# Recognition of a rhodanese domain by a helical minibinder

The surface covered by the binder was a largely helical patch on a rhodanese domain-containing protein from Jeotgalibaca. It presented phenylalanine, leucine and glutamine side chains, bordered by lysines and glutamates. All structures and changes in binding described here were predicted by computation, and none was measured.

Target sequence: MKTFSDIEDHWVEPTISELVKRQIIHFEPSLLFYPEQKITTEQFVSWLVNSCHVRIANQWTYALEKGLAEDYDFVNREKPIERRQAARMVHDTLRIERKEKNEDDWAAAKKLTDLYSCRTCVQHISQVYVKGIIDPVKPTHFDVTGPLTHAEAAVILLRMIDTTKRNPRMKRENTIVNALTPDQATALFEEHKKAQLLDVRSQEEYQESHLPNSVSAPLETMSQLNLEKETPLVLYCQKGFKSQLAAELLIEAGYLHVYTIPGIGTFDYKRL

Starting binder sequence: MSARDEEFLELLEEAREKLTNPFMQSFLDFLENYVKNNGASDDDFDDMEDVIEYLKEFVHRFGDEGFDPRDR

This is the structural model for those sequences.
Amino acid sequence: MKTFSDIEDHWVEPTISELVKRQIIHFEPSLLFYPEQKITTEQFVSWLVNSCHVRIANQWTYALEKGLAEDYDFVNREKPIERRQAARMVHDTLRIERKEKNEDDWAAAKKLTDLYSCRTCVQHISQVYVKGIIDPVKPTHFDVTGPLTHAEAAVILLRMIDTTKRNPRMKRENTIVNALTPDQATALFEEHKKAQLLDVRSQEEYQESHLPNSVSAPLETMSQLNLEKETPLVLYCQKGFKSQLAAELLIEAGYLHVYTIPGIGTFDYKRL
Amino acid sequence: MSARDEEFLELLEEAREKLTNPFMQSFLDFLENYVKNNGASDDDFDDMEDVIEYLKEFVHRFGDEGFDPRDR
Repeated sequence: MKTFSDIEDHWVEPTISELVKRQIIHFEPSLLFYPEQKITTEQFVSWLVNSCHVRIANQWTYALEKGLAEDYDFVNREKPIERRQAARMVHDTLRIERKEKNEDDWAAAKKLTDLYSCRTCVQHISQVYVKGIIDPVKPTHFDVTGPLTHAEAAVILLRMIDTTKRNPRMKRENTIVNALTPDQATALFEEHKKAQLLDVRSQEEYQESHLPNSVSAPLETMSQLNLEKETPLVLYCQKGFKSQLAAELLIEAGYLHVYTIPGIGTFDYKRL
Repeated sequence: MSARDEEFLELLEEAREKLTNPFMQSFLDFLENYVKNNGASDDDFDDMEDVIEYLKEFVHRFGDEGFDPRDR
């Protein structure tokens, strides 16, 4: 299969090849793809309309009349598309052209710290996120007004039309705080040698007594925690309220695998 | 549901109006579910109030329009 010369060794090449095969992206031997260039709204809408299997002279007329784009998008079509614009256009194309129902359970999107920064975008961003079509730039940050590269836009469009390419969002540890039983925590520590057990009580409480192999990390120090985001973190406190809040704060800060166990005052760990 | 539980749920409703960050709302959902499913002892209520007060101080210091630890 012929492809753009500037992506022959690029990670996006399989995606572009499929989109060229589907006639969504135009290919000629003399063209370059420019995978890292910011995509304009004009180019994104062109690929979006091509994905609807229409061949018409005025793609903007089609997009505007169908409700896939708005007048603001046309007026600003030469500017880089914003991630919120792409989310809206993708979500509207799913509803209008592809007849794909909204996900009823979008609670996973609540971890995105900037979700409500654009109130009119909330439904669009929530849906494209939970459907696994548009990834956030960080685990808890969508980057609502940020740009997309050509490569990123291509991945988004392929995921919109091919559900097997979507990024699964049903991992509980990435979206909500998961409470573990002591046995489940033991299994986690056996599987993941870098996992850490954090006591979020005061330093004084930790010094008097604490769970074996735990590290003192009082609740007020959560913003200072500087571990690799992939590090599994298991939190406890006295009754579970402080550890639940600490877990929410760490998920907001981008930690990918955050768990709680029963509080040291609510479960008899000594019998273990 | 006891009168103590109803008082606490009113406190949570007040907190929800002041704490708009989605993760803070998720935490308040956790507390509400705990009370509705288990009730709250005097010790539980005191501990929950302490954590809610910590959240209110945090929001006062860093703002209510969304939390971004990179730039404050």

The 72-residue binder laid its second and third helices across the target stretch from K239 to E252. Every residue numbered above 72 below belongs to the target. Each candidate was made from the best design so far, called the parent, and compared with it.

## The helical face over F241, Q244 and I251

There was reason to expect that F27M/L31I/L55F made binding weaker. In the parent, binder F27 lay against target Q244 and L245, L31 against F241, and L55, from helix 3, against L245. The candidate could not be placed reliably on the target. All the replacements were hydrophobic, which suggested a problem of shape, although no single edit could be blamed. The starting design remained the parent.

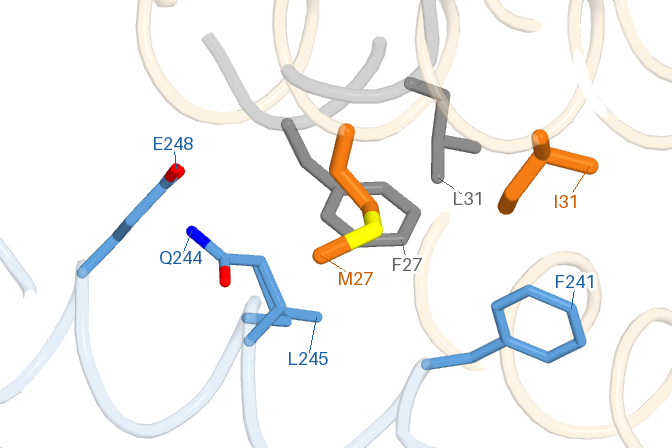
F27M and L31I beside target F241, Q244, L245 and E248, with old side chains in gray, new ones in orange and target residues in blue. Here and below, any dashes link polar atoms that lie close in one sampled model; the text goes by what most predictions agree on, which may be fewer bonds.

F23K left the design a weaker binder in the prediction and was dropped. Binder F23, early in helix 2, had rested on target I251 and E252. Lysine might in principle have paired with the glutamate, but no dependable binding mode emerged. A flexible, charged chain was probably a poor substitute for the broad nonpolar ring.

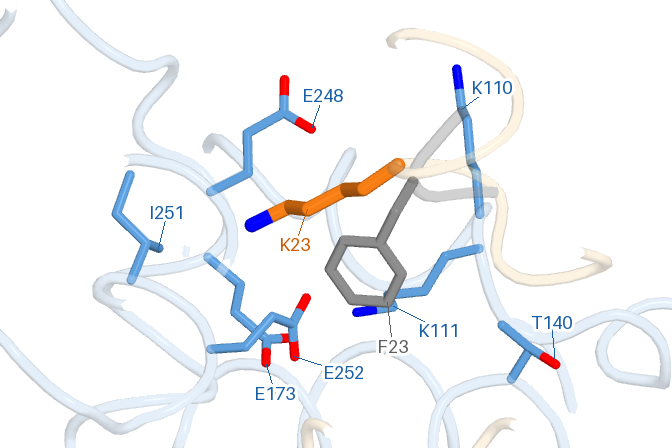
F23K among target residues including K110, E248, I251 and E252.

Under F30I, the interface was predicted to weaken, so the parent stood. The ring of binder F30, in helix 2, had covered target Q244, whereas the position of the edited binder was uncertain. An aromatic face can lie flat on a glutamine side chain. Isoleucine, shorter and branched near the backbone, may have lacked the reach to do the same.

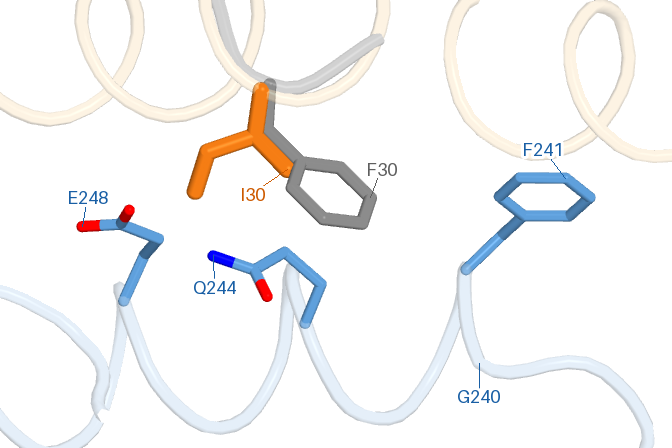
F30I laid onto the earlier design's pose, with target G240, F241, Q244 and E248.

## The rim at E248 and E252, and the binder's loops

The S26N variant showed better computed binding and became the parent. Binder S26, in helix 2, had made a hydrogen bond to target E248, and the larger asparagine leaned against that residue instead. The binder also moved, bringing its M24 onto target L249 and its D47 onto K239. The benefit may have come from this reseating as much as from the amide itself.

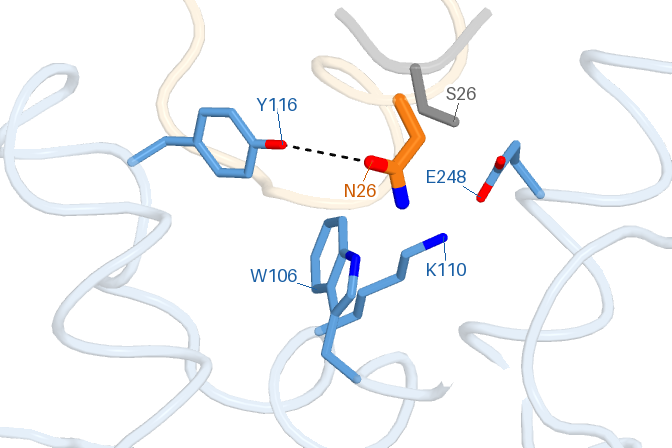
S26N with target W106, K110, Y116 and E248.

There were grounds to expect that A40P strengthened binding, and it too was carried forward. Binder position 40 lay in the loop between helices 2 and 3, where neither residue touched the target consistently. The pose changed, and binder P22, L31 and F58 lost their packing against target Y116, F241 and L249, respectively. These contacts did not explain the gain, though proline may have usefully stiffened the loop.

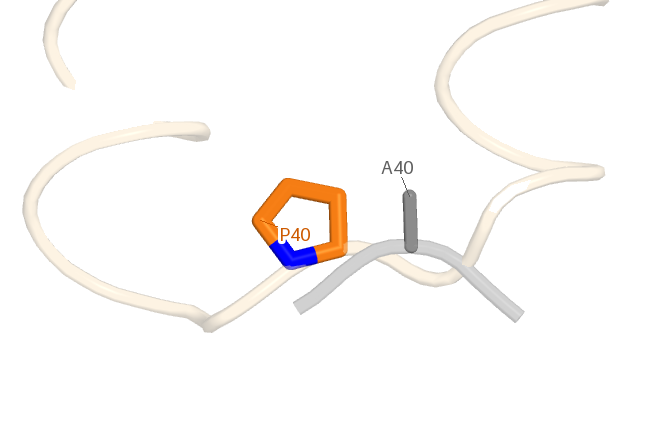
A40P, with no target residue near enough to be drawn.

N21K was predicted to leave a far weaker binder and was discarded. From the loop before helix 2, binder N21 had donated a hydrogen bond to target E252. With lysine there, no trustworthy complex was obtained. Putting a positive charge near this glutamate was apparently not enough, perhaps because the long chain could not present it in a useful geometry.

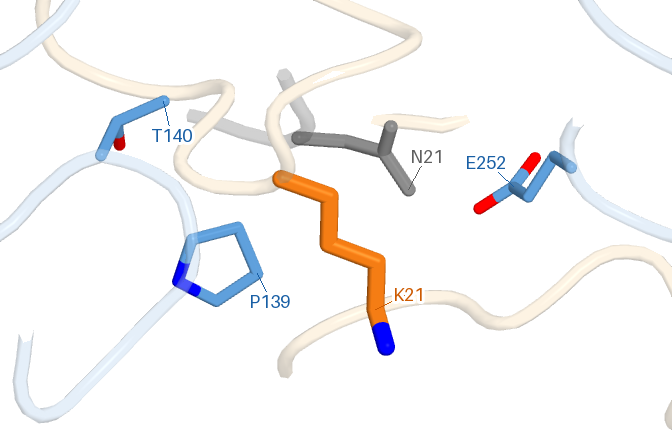
N21K laid onto the earlier design's pose, with target P139, T140 and E252.

Under F23L, the modelled interface became much weaker, and the parent kept its phenylalanine. Leucine still reached target E252 but no longer I251, and binder N26 lost its packing on E248. Taken with F23K, this suggested that the position needed the size and flatness of a ring as well as nonpolar character.

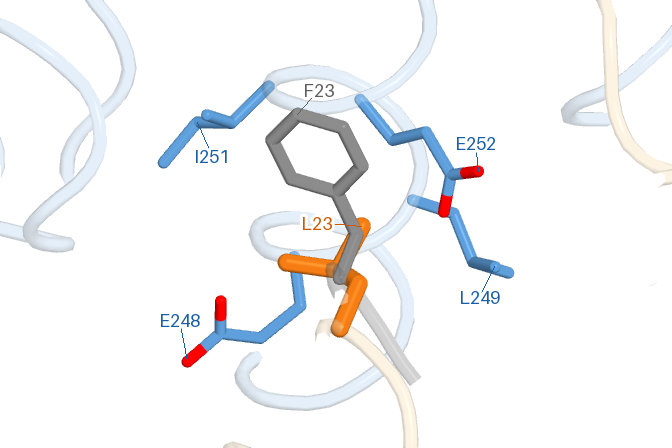
F23L with target E248, L249, I251 and E252.

The N26S/F62Y variant showed improved binding in the prediction and replaced the parent. Binder N26 had by then been both hydrogen-bonded to target E248 and packed against it, while the restored serine only grazed E248 and K110. Position 62, in helix 3, had no lasting contact with either ring. As the binder shifted, its P22 met target Y116 and its F23 met K110. Since asparagine had earlier outperformed serine, either the tyrosine or the altered context could have been responsible.

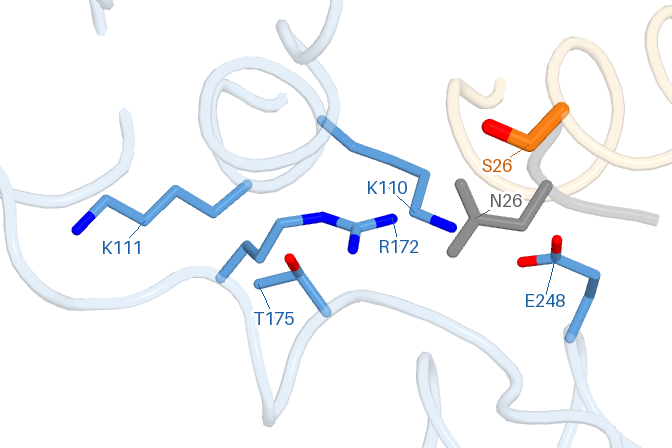
N26S with target K110, K111, R172, T175 and E248.

## The central patch around L245 and F241

There was reason to expect stronger binding from N21Y/Y54F/L55A, and all three edits were kept. In the binder, Y21 gave up the hydrogen bond to target E252, F54 preserved the tyrosine's packing on L219, E220 and L245, and A55 only brushed L245, on which the leucine had rested.

The binder settled differently. Its F23 left target K110 and I251 and, along with F58, came onto L249. Binder Q25 parted from target Y116, and Y62 now formed a hydrogen bond to E252. The smaller residue at 55 may have allowed this movement, and the new partner for E252 may explain why N21 was dispensable here, but the edits were not tested separately.

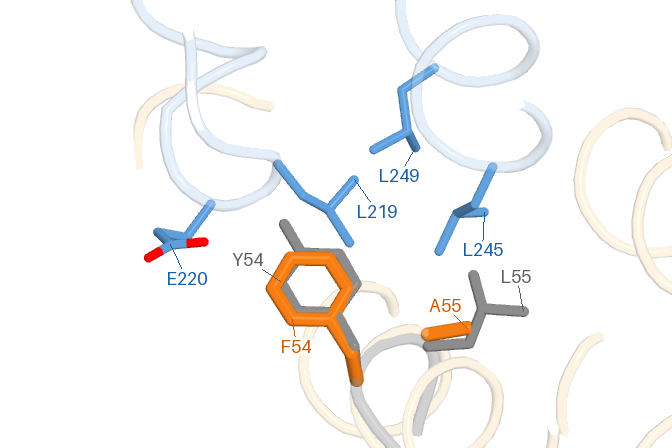
Y54F and L55A, with the old binder laid onto the new pose, beside target L219, E220, L245 and L249.

L31R left a far weaker binder by computation and was not retained. Binder L31, in helix 2, had made only glancing contact with target F241, yet the arginine candidate had no reliable placement. A bulky, charged group plausibly disturbed the nonpolar cluster around F241, or the packing of the binder's own helices.

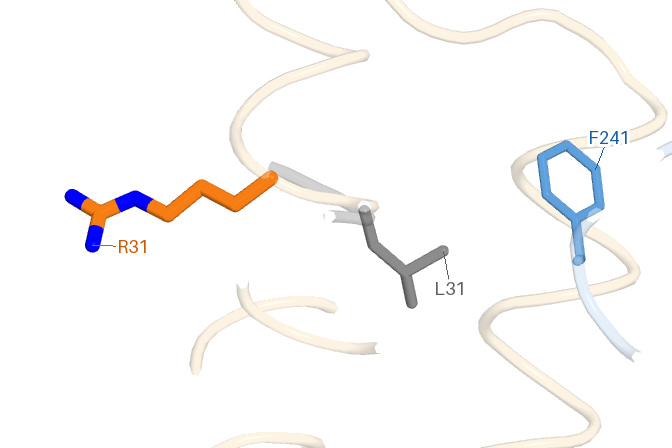
L31R laid onto the earlier design's pose, with target F241.

Under F30Q/D43Y/D68E, the interface was expected to become much weaker, and the parent was unchanged. Binder F30 had covered target Q244, D43 in helix 3 had skimmed K239, and the loop residue D68 had held no stable contact. How the candidate would sit on the target was unclear. Loss of the ring was a reasonable suspect after F30I, but removing an acid near K239 could also have contributed.

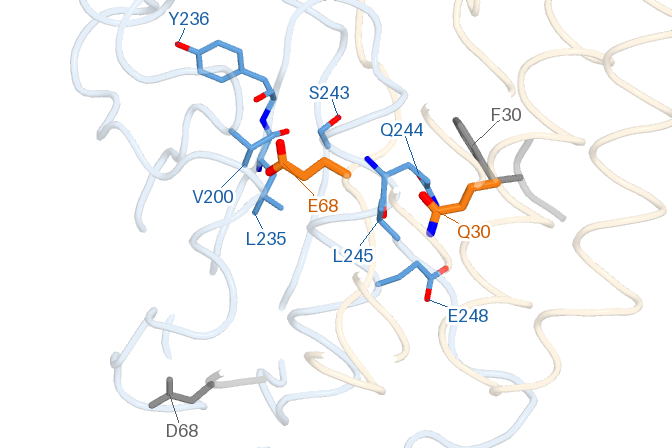
F30Q and D68E laid onto the earlier design's pose, with target residues including Q244, L245 and E248.

## The aromatic contacts from E252 to F241

The F23K/R72K variant showed poorer predicted binding and was set aside. Binder F23 had lain on target L249 and E252. In a shifted pose, K23 formed a salt bridge with E248, hydrogen-bonded to the backbone of T175, and ran alongside E248, I251 and E252. Binder P22, M24 and Q25 gained contacts with target T113, L249 and Y116, respectively, while terminal position 72 remained unengaged.

Against these gains, position 23 no longer covered L249, and binder Y62 lost its bond to E252. Polar contacts must repay the cost of shedding water, which may be why a seemingly well-connected lysine did not compensate.

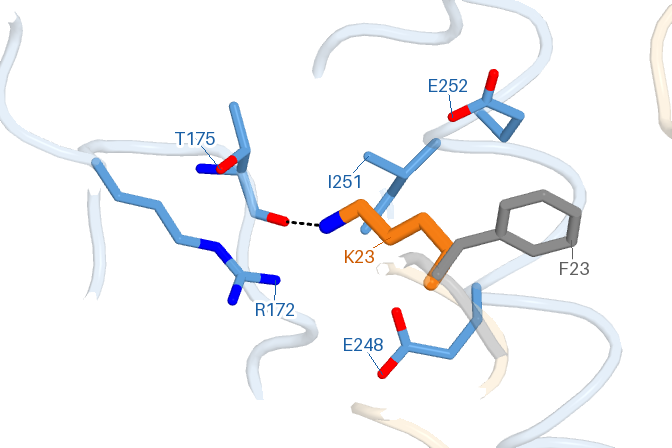
F23K, with the old binder laid onto the new pose, beside target R172, T175, E248, I251 and E252.

There was cause to expect that Y34F/F58M weakened binding, and neither edit was kept. Binder position 34, in helix 2, still met target F241, and position 58, in helix 3, still met L249. The pose nevertheless moved, and the hydrogen bond from binder Y62 to E252 again disappeared. Conservative edits could thus preserve their own contacts while apparently unsettling another.

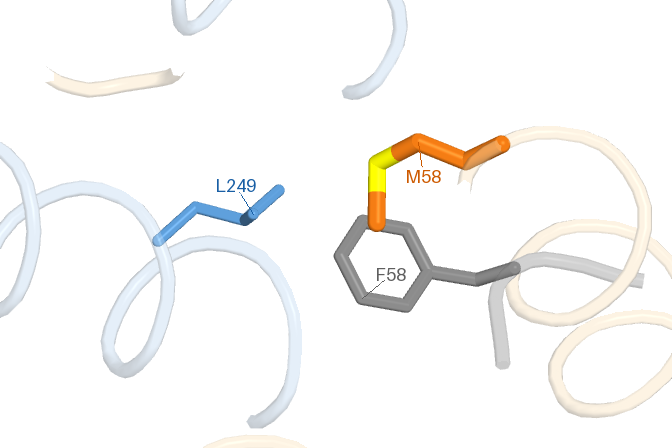
F58M with target L249.

F67D left the design about as good a binder in the prediction, and it did not displace the parent. From the loop after helix 3, binder F67 had spread over target L249, E252 and A253. The aspartate made no persistent contact, and the pose shifted. The lost packing did not account for so neutral a result, unless it had contributed little or the movement offset it.

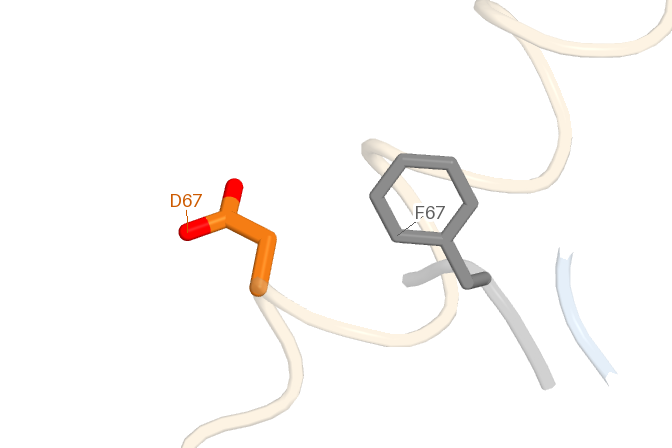
F67D, with the old binder laid onto the new pose and no target residue close enough to be drawn.

Under F27N/D64Y, the computed interface became far weaker, and the candidate was rejected. Binder F27 had sat on target Q244 and L245, whereas D64, in helix 3, had no regular partner on the target. No convincing bound arrangement was found. A small polar amide in place of a central ring was the likelier cause, although position 27 was never edited alone.

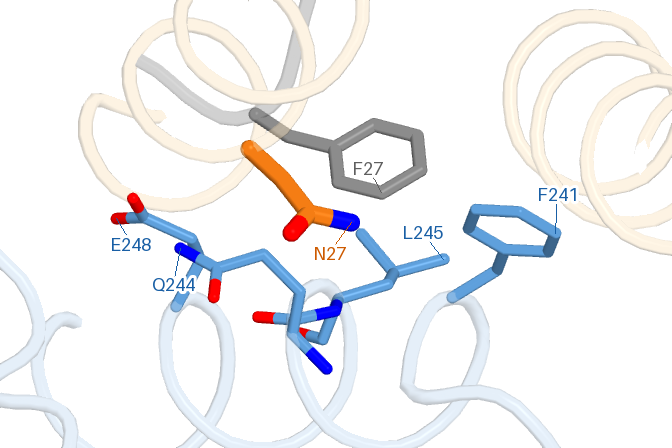
F27N laid onto the earlier design's pose, with target F241, Q244, L245 and E248.

## The interface as a whole

The best design carried N21Y/A40P/Y54F/L55A/F62Y, with position 26 back at serine. It was predicted to bind far better than the starting design, and its interface was modelled with confidence.

Final binder sequence: MSARDEEFLELLEEAREKLTYPFMQSFLDFLENYVKNNGPSDDDFDDMEDVIEFAKEFVHRYGDEGFDPRDR

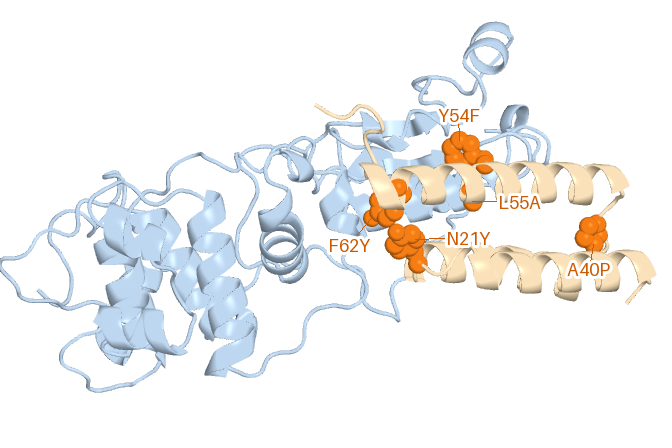
The final complex, with the target in pale blue, the binder in pale orange and side chains that differ from the start as orange spheres.

The predictions favored an aromatic face along the target helix. Phenylalanine was best supported at binder positions 23, over L249 and E252, and 30, over Q244, with less direct evidence for 27, over Q244 and L245. Binder Y34, M48 and V51 surrounded target F241, while M24, F54 and F58 extended the cover over L245 and L249. Polar contacts lay at the ends, where binder D44 and D47, both untested, paired with K239 and the Y62 hydroxyl bonded to E252.

The predictions also favored proline at binder position 40, accepted alanine at 55 alongside other edits, and were indifferent to the ring at 67. They weighed against aliphatic or polar replacements for the rings at 23, 27 and 30, against positive charge at 21, 23 or 31, and against edits that drew Y62 away from target E252.